A tryptophan, seated beside a tyrosine in a helix, is the landmark of an otherwise loop-rich site on an NlpC/P60 domain-containing protein from Tenacibaculum. The mutants below are variants of a 66-residue minibinder against this target. All structures and outcomes come from computation, and no affinity is measured.

Target sequence: MYKNKILLLIIIGFIAFQFISQDDQELGEKEGQVATEKTKIKKLLAIANSYKDVSYKAGGTTKNGMDCSGLVNTSFRQIGIKLPRSSKAISTKGKEIPLVDVRLGDLLFFDIARLKGRINHVGLITSIESGEIFFIHSTTLKGVIISSMNESYWEKEFVLAKRIF

Starting binder: METKEERRARKERRVEELREEFKENFSPEIQEKHADGFEEILSEALLFDWGPPPSVERLREALGIE

This is the structural model for those sequences.
Amino acid sequence: MYKNKILLLIIIGFIAFQFISQDDQELGEKEGQVATEKTKIKKLLAIANSYKDVSYKAGGTTKNGMDCSGLVNTSFRQIGIKLPRSSKAISTKGKEIPLVDVRLGDLLFFDIARLKGRINHVGLITSIESGEIFFIHSTTLKGVIISSMNESYWEKEFVLAKRIF
Amino acid sequence: METKEERRARKERRVEELREEFKENFSPEIQEKHADGFEEILSEALLFDWGPPPSVERLREALGIE
């Protein structure tokens, strides 16, 4: 008689322990994923920022000259993420993010001069300060610079944002 | 100190100088092939307010002209 009630209490205690352990495990995995994402974003931005002031060169991907998608392509490659070479092709990857929900590491896509009605430019978000979005990109006259989405030129030419990871 | 109107007029003159330079230094075939890239350069010339216009050599490099 006692043995059956003791066994039941042991089984109930073991089941409760299993629930507690599973919850802790899930929280630990979630925290680990967030920390890994933050580390990858920090590395991505450090790499992209290291190209600041590099001159523009159509088709380029190096410190000797790079175009807008060359900057993005080589920066992502160095954190282990392979992207297509052109701005248009990159824009088909990842998850589309509303501009109000963007974060550091997201990509901004533009239709410069609106002559073609197509995506032809890309930038990488490097900071958001009091709701103002700053991005690094390679420009034809200034090379690799940081610009703001609060500038009307970039606001007008903006098409969509993407989150690759 | 330059007014906003004076700055805009200066930028527009620089755009016209760039158009003339492109027309004078590149064949019509090259001009047509690289028209979109050149329009991007002109758009940036109105946006960015600094320095002299790029040289022909700089235009050739930026546009990827051989």
């Amino acid at each position: 008689m006692y043995k059956n009630k003791i066994l039941l209490l042991i089984i109930i205690g073991f089941i409760a322990f299993q629930f507690i352990s599973q919850d802790d495990q899930e929280l630990g995995e979630k925290e680990g994923q967030v920390a890994t994402e933050k580390t990858k974003i920090k590395k991505l931005l450090a790499i992209a920022n290291s190209y600041k002031d590099v001159s523009y060169k159509a088709g380029g991907t190096t410190k000797n000259g790079m175009d807008c998608s060359g900057l993005v392509n080589t920066s992502f490659r160095q954190i282990g993420i392979k992207l297509p070479r052109s701005s248009k092709a990159i824009s088909t990857k990842g998850k589309e993010i509303p501009l109000v929900d963007v974060r550091l590491g997201d990509l901004l896509f533009f239709d410069i001069a609106r002559l073609k009605g197509r995506i032809n430019h890309v930038g990488l978000i490097t900071s958001i300060e009091s709701g103002e979005i700053f991005f690094i990109h390679s420009t034809t006259l200034k090379g690799v610079i940081i610009s703001s989405m609060n500038e009307s030129y970039w606001e007008k030419e903006f098409v969509l944002a993407k989150r690759i990871f | 100190m330059e007014t906003k109107e004076e700055r805009r007029a200066r930028k527009e003159r620089r755009v016209e100088e760039l158009r003339e330079e492109f027309k004078e230094n590149f064949s019509p075939e090259i001009q047509e092939k690289h028209a979109d890239g050149f329009e991007e350069i002109l758009s940036e010339a109105l946006l960015f307010d600094w320095g002299p216009p790029p040289s022909v050599e700089r235009l050739r490099e930026a546009l990827g002209i051989e």

Each mutant is built on and compared with the current lead, the best design up to that point. Substitutions are always in the binder.

## Mutant 1

Problem: Binder Leu47 rests against target Tyr153 and Trp154, and Phe48, in the loop after helix 2, against target Thr139, Lys142 and Ile145. Glu61, in helix 3, grazes target Lys57, Ala58 and Asn64. What does Leu47Ala + Phe48Asn + Glu61Asp do?

Solution: Computed binding goes down sharply, and no reliable pose emerges. Losing two neighboring hydrophobic side chains is a plausible cause, though the substitutions cannot be separated here.

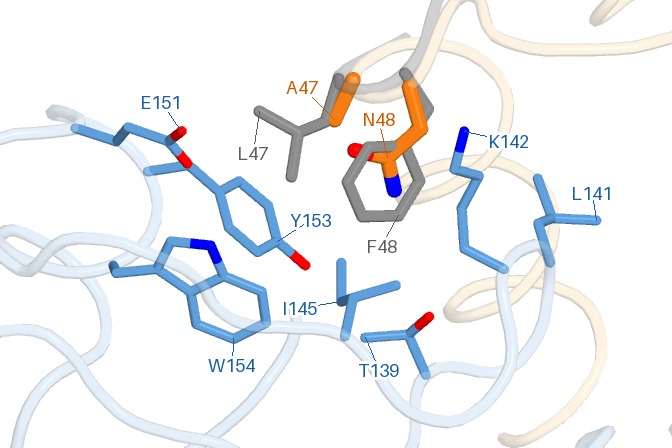
Phe48Asn and Leu47Ala overlaid on the earlier pose near target Thr139, Ile145, Tyr153 and Trp154, with old side chains gray, new ones orange and target residues blue. In every panel, a dashed line is a polar contact in that particular model; the discussion ignores those that don't recur across predictions.

## Mutant 2

Problem: How does Phe48Val fare, replacing the ring that meets target Thr139, Lys142 and Ile145?

Solution: Predicted binding is much weaker, and the binder cannot be placed with confidence. Valine is hydrophobic but probably too short to span this patch.

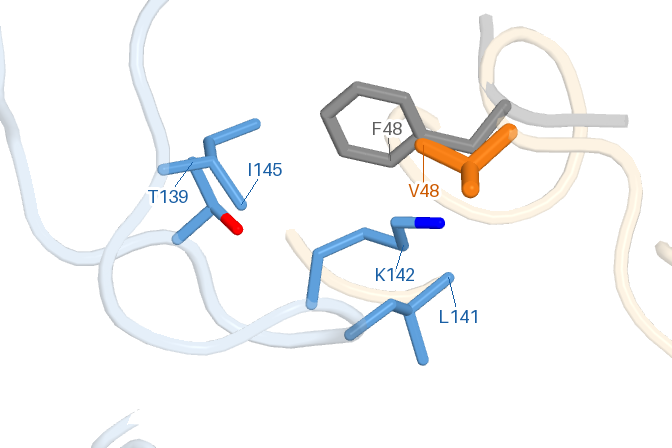
Phe48Val overlaid on the earlier pose, with target Thr139, Leu141, Lys142 and Ile145.

## Mutant 3

Problem: Binder Ala45, in helix 2, just brushes target Leu141. What follows from Ala45Val?

Solution: The substitution is computed to be strongly unfavorable, leaving no dependable pose. Valine's branched side chain may crowd this spot, and it suits helices less well than alanine.

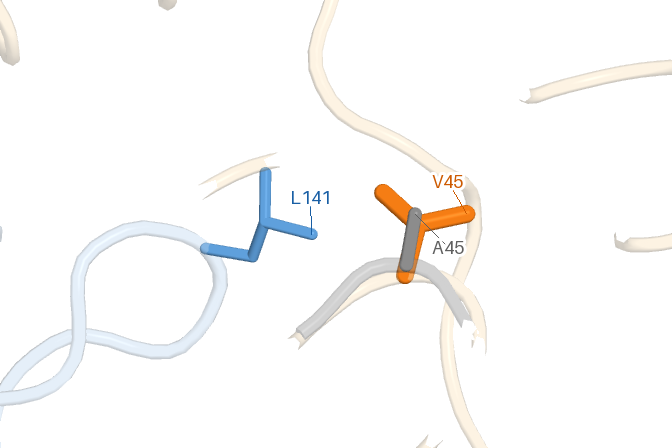
Ala45Val overlaid on the earlier pose beside target Leu141.

## Mutant 4

Problem: Binder Leu47, in helix 2, lies against target Tyr153 and Trp154. What is the effect of Leu47Tyr?

Solution: Computed binding goes up, and this mutant becomes the current lead. Tyr47 keeps both aromatic neighbors and hydrogen-bonds to target Glu151, suggesting that a ring with a polar tip suits this patch. Elsewhere, binder Glu40 and Ser43 gain hydrogen bonds to target Asn120 and Tyr153, respectively, while binder Ala62 loses its backbone bond to target Ala58.

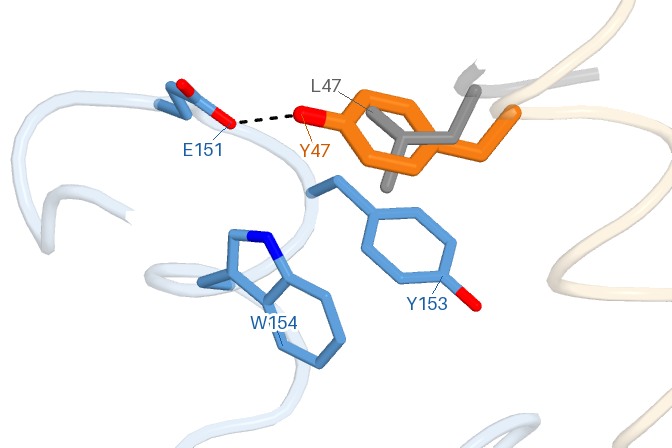
Leu47Tyr with target Glu151, Tyr153 and Trp154.

## Mutant 5

Problem: Binder Glu44, in helix 2, sits against target Thr139, Thr140 and Leu141, hydrogen-bonding to the backbone of the latter two and to the Thr140 side chain. How does Glu44Tyr compare?

Solution: It underperforms in silico. Tyr44 reaches target Tyr153 and Trp154 but gives up those hydrogen bonds. The added packing apparently cannot replace a carboxylate's hold on the loop.

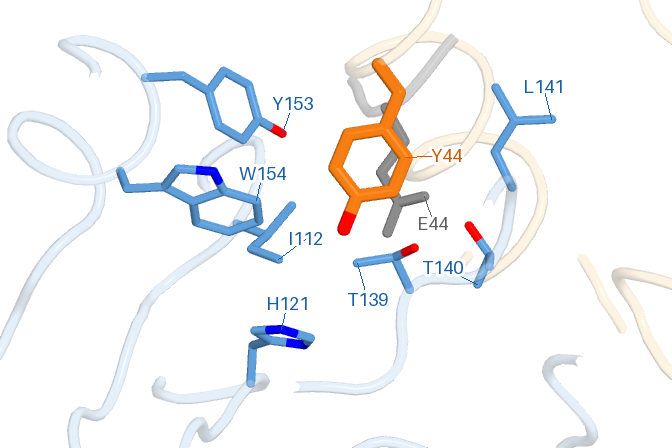
Glu44Tyr among target Thr139, Thr140, Leu141, Tyr153 and Trp154.

## Mutant 6

Problem: In helix 2, binder Glu40 contacts target Ile112 and hydrogen-bonds to target Asn120. What happens with Glu40Asp?

Solution: The predicted effect is strongly negative, with no trustworthy pose. The shorter side chain may hold its charge in an awkward place, or aspartate may destabilize the helix.

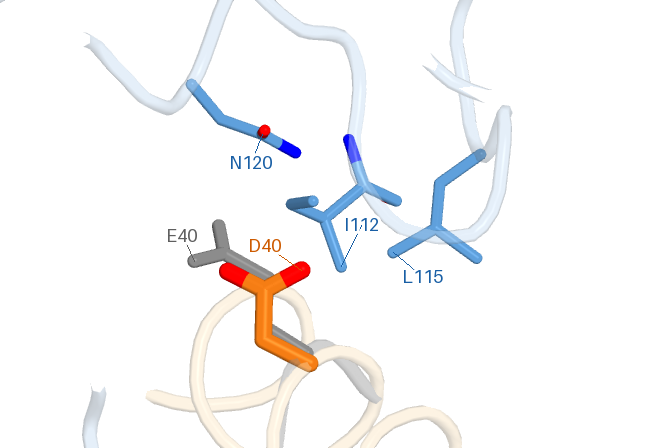
Glu40Asp overlaid on the earlier pose near target Ile112, Leu115 and Asn120.

## Mutant 7

Problem: Binder Tyr47 engages target Glu151, Tyr153 and Trp154. In helix 3, Arg58 hydrogen-bonds to the backbone of target Tyr56 and Thr140, while Glu61 skims target Tyr56, Lys57 and Ala58. What does Tyr47Ala + Arg58Phe + Glu61Arg do?

Solution: Predicted binding is stronger, and all three substitutions enter the current lead. Ala47 retains only target Tyr153, while Phe58 leans on target Thr140 and Leu141. Arg61 hydrogen-bonds to target Ser55 and the backbone of Tyr56 and Asn64, pairs backbone to backbone with Ala58, and lies against Lys57 despite their shared positive charge. Gains in helix 3 probably outweigh the loss at position 47, but no single substitution can be credited.

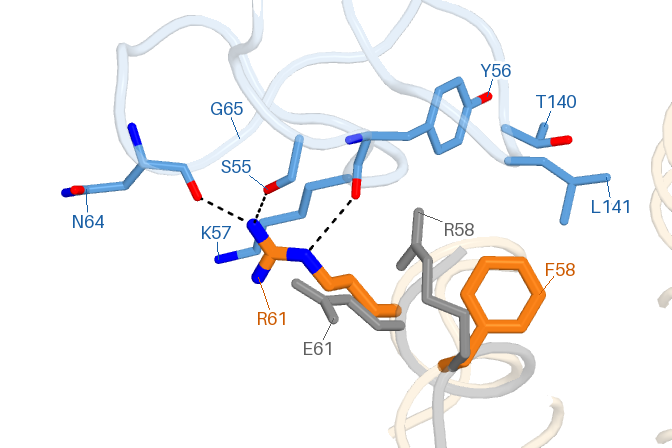
Glu61Arg and Arg58Phe with target Ser55, Tyr56, Lys57, Asn64, Thr140 and Leu141.

## Mutant 8

Problem: Binder Ala47 now touches target Tyr153. How does Ala47Tyr perform in this setting?

Solution: It outperforms the current lead in silico and takes its place. Tyr47 regains target Trp154 and the hydrogen bond to Glu151, while binder Phe48 shifts from the target's aromatic pair to Thr139, Leu141 and Lys142. The previous gain therefore seems to come from Arg58Phe + Glu61Arg, in spite of the alanine.

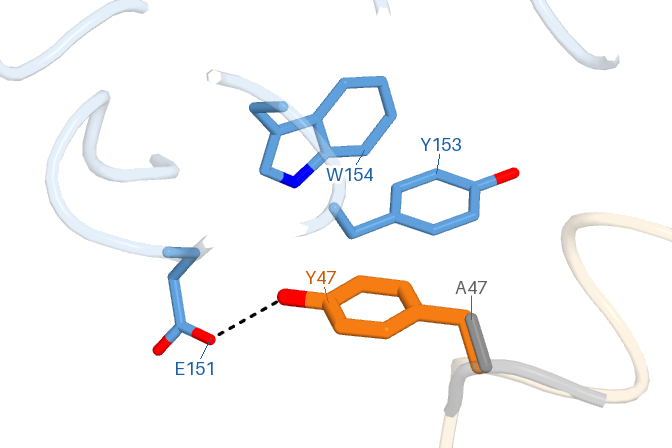
Ala47Tyr with target Glu151, Tyr153 and Trp154.

## Mutant 9

Problem: Binder Ala62, in helix 3, sits against target Tyr56. What comes of Ala62Leu?

Solution: Computed binding goes down steeply. Leu62 keeps target Tyr56 and adds Thr140, but binder Phe48 and Pro52 lose touch with target Leu141. The larger side chain may wedge the binder into a poorer fit.

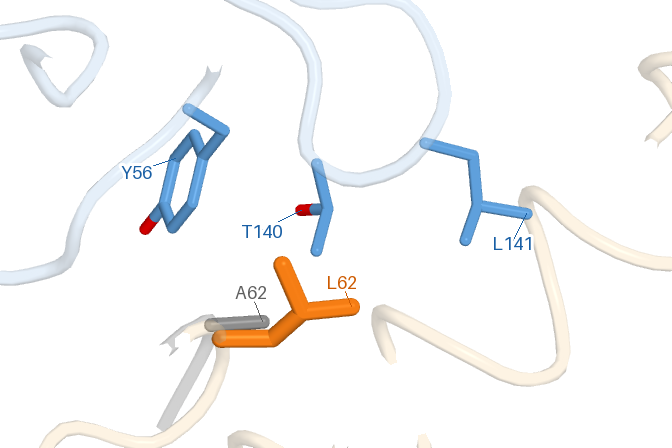
Ala62Leu with target Tyr56, Thr140 and Leu141.

## Mutant 10

Problem: Binder Arg14, in helix 1, makes only glancing contact with target Leu141. What does Arg14Phe change?

Solution: Predicted binding is weaker. Phe14 settles against target Leu141, as do binder Glu44 and Phe58, so the contacts do not explain the decline.

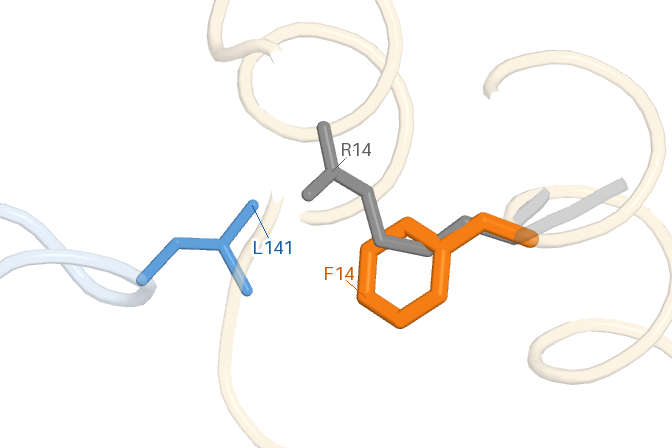
Arg14Phe beside target Leu141.

## Mutant 11

Problem: Binder Ile41, in helix 2, touches target Thr140, Glu44 hydrogen-bonds to the same loop, and Ala62 meets target Tyr56. How does Ile41Arg + Glu44Asp + Ala62Ile fare?

Solution: The combination is computed to be highly unfavorable, and its placement is uncertain. A new charge at position 41, shorter reach at 44 or extra bulk at 62 could each contribute.

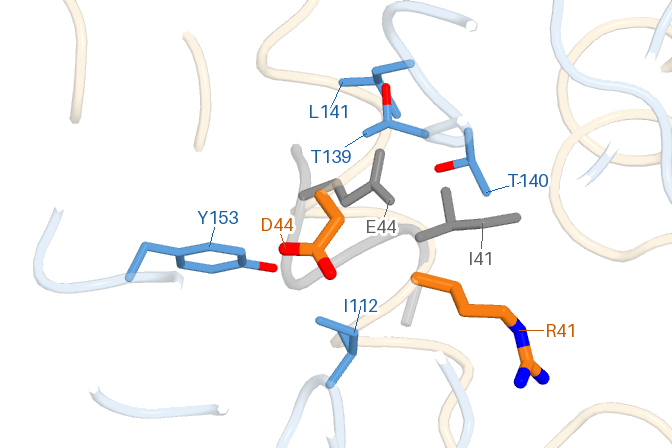
Glu44Asp and Ile41Arg overlaid on the earlier pose near target Thr139, Thr140 and Leu141.

## Mutant 12

Problem: Binder Ser43, in helix 2, touches target Ala113 and hydrogen-bonds to target Tyr153. What is the result of Ser43Thr?

Solution: The predicted effect is large and negative. Thr43 lies against Tyr153 without the hydrogen bond and no longer meets Ala113. Its extra methyl group may turn the hydroxyl away from its partner.

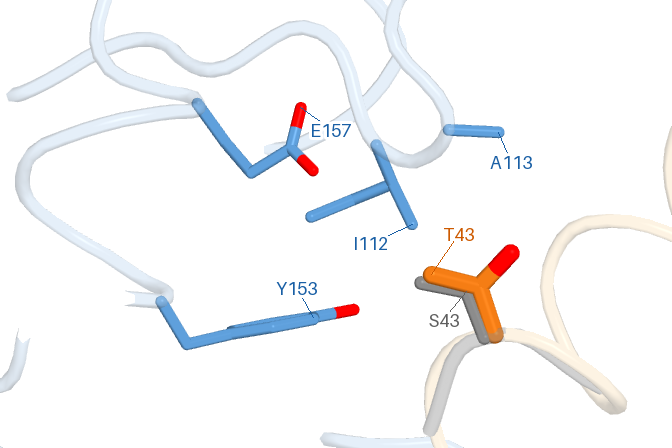
Ser43Thr with target Ile112, Ala113, Tyr153 and Glu157.

## Mutant 13

Problem: Binder Arg14 grazes target Leu141, Glu40 engages target Ile112 and Asn120, and Phe48 covers target Thr139, Leu141, Lys142 and Ile145. What does Arg14Glu + Glu40Ser + Phe48Leu do?

Solution: This mutant underperforms badly in silico. Glu14 has no lasting target contact, Ser40 keeps only Ile112, and Leu48 keeps only Thr139 and Lys142. Binder Tyr47 also loses target Trp154. Thinner packing around position 48 would fit the Phe48Val result, but the cause is not isolated.

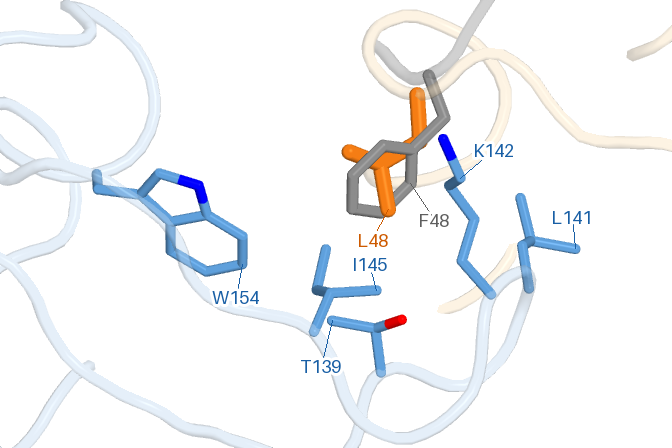
Phe48Leu with target Thr139, Leu141, Lys142, Ile145 and Trp154.

## Mutant 14

Problem: Binder Ile41 rests on target Thr140. How does Ile41Asn compare with the current lead?

Solution: Predicted binding is far weaker, and no convincing pose is found. Polar asparagine probably cannot supply the nonpolar packing that isoleucine offers the target, and perhaps the binder's own fold.

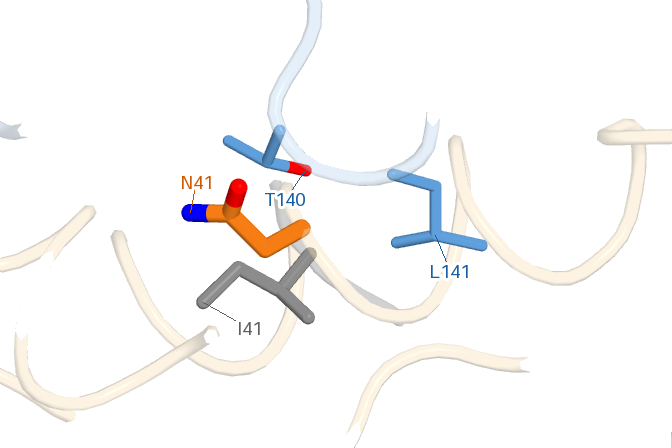
Ile41Asn overlaid on the earlier pose beside target Thr140 and Leu141.

## Mutant 15

Problem: Binder Glu40 touches target Ile112 and hydrogen-bonds to target Asn120. What does Glu40Ser do alone?

Solution: Computed binding is essentially unchanged, so the current lead stays. Ser40 keeps Ile112 and loses Asn120, while binder Asp36 gains a salt bridge to target Lys116. The Asn120 bond thus seems dispensable, and the Glu40Asp penalty more likely reflects aspartate itself. The drop in mutant 13 probably involves Arg14Glu, Phe48Leu or both.

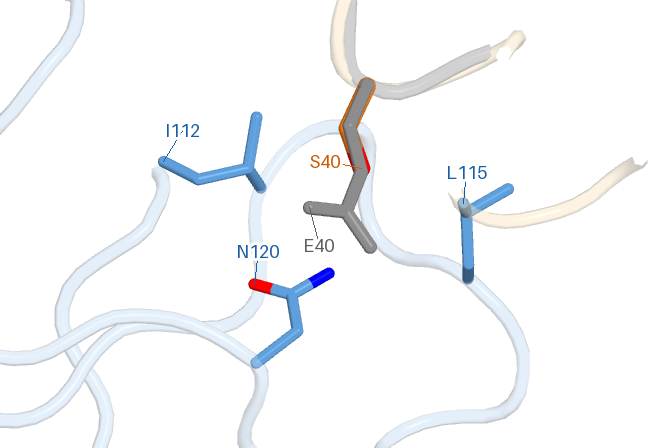
Glu40Ser with target Ile112, Leu115 and Asn120.

## Mutant 16

Problem: Binder Asp36, in helix 2, touches target Leu115 and forms a salt bridge with target Arg118. Phe48 covers the patch around target Ile145, and Arg61 hydrogen-bonds to target Ser55 and nearby backbone. What follows from Asp36Tyr + Phe48Glu + Arg61Met?

Solution: Computed binding goes down a long way, with no reliable pose. The substitutions remove a salt-bridging charge, an aromatic ring and side-chain hydrogen-bond donors together, and any of these losses may matter.

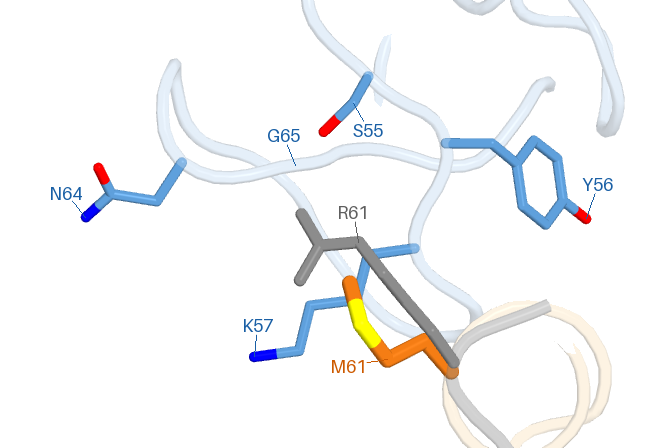
Arg61Met overlaid on the earlier pose near target Ser55, Tyr56, Lys57 and Asn64.

## What the target favors

The best design overall is mutant 8, which differs from the start by Leu47Tyr + Arg58Phe + Glu61Arg. Its predicted binding is far stronger than the starting binder's, and its interface is modelled with confidence.

Final binder: METKEERRARKERRVEELREEFKENFSPEIQEKHADGFEEILSEALYFDWGPPPSVEFLRRALGIE

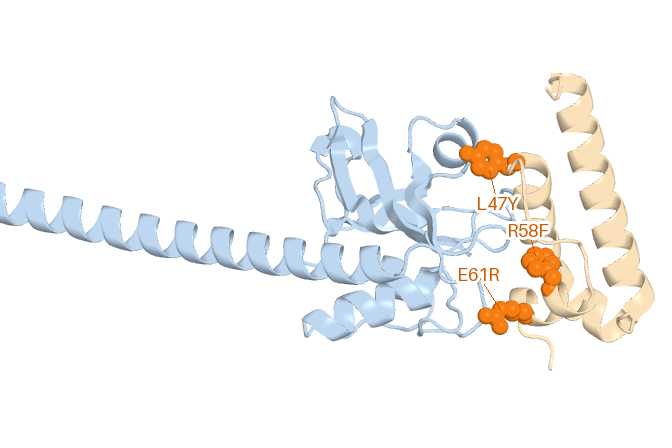
The whole final complex, with the target pale blue, the binder pale orange and the side chains that differ from the start as orange spheres.

The predictions favor an interface carried by binder helix 2 and the loop after it. They prefer tyrosine at position 47, against target Glu151, Tyr153 and Trp154, and phenylalanine at 48, across target Thr139, Leu141, Lys142 and Ile145. Glutamate at 44 hydrogen-bonds to the loop around target Thr140, hydrophobic isoleucine at 41 rests on that threonine, and serine at 43 offers a small hydroxyl to target Tyr153. In helix 3, Phe58 and Arg61 are favored as a pair, one meeting target Thr140 and the other bonding to target Ser55 and nearby backbone.

The predictions argue against larger side chains at binder Ala45 and Ala62, branching at 43, a polar residue at 41, a smaller residue at 48, and aromatic replacements at 14 or 44. Position 40 accepts glutamate or serine, but aspartate fares poorly. Added contact alone does not ensure stronger computed binding here, since the fit of the existing packing and hydrogen bonds appears to count for more.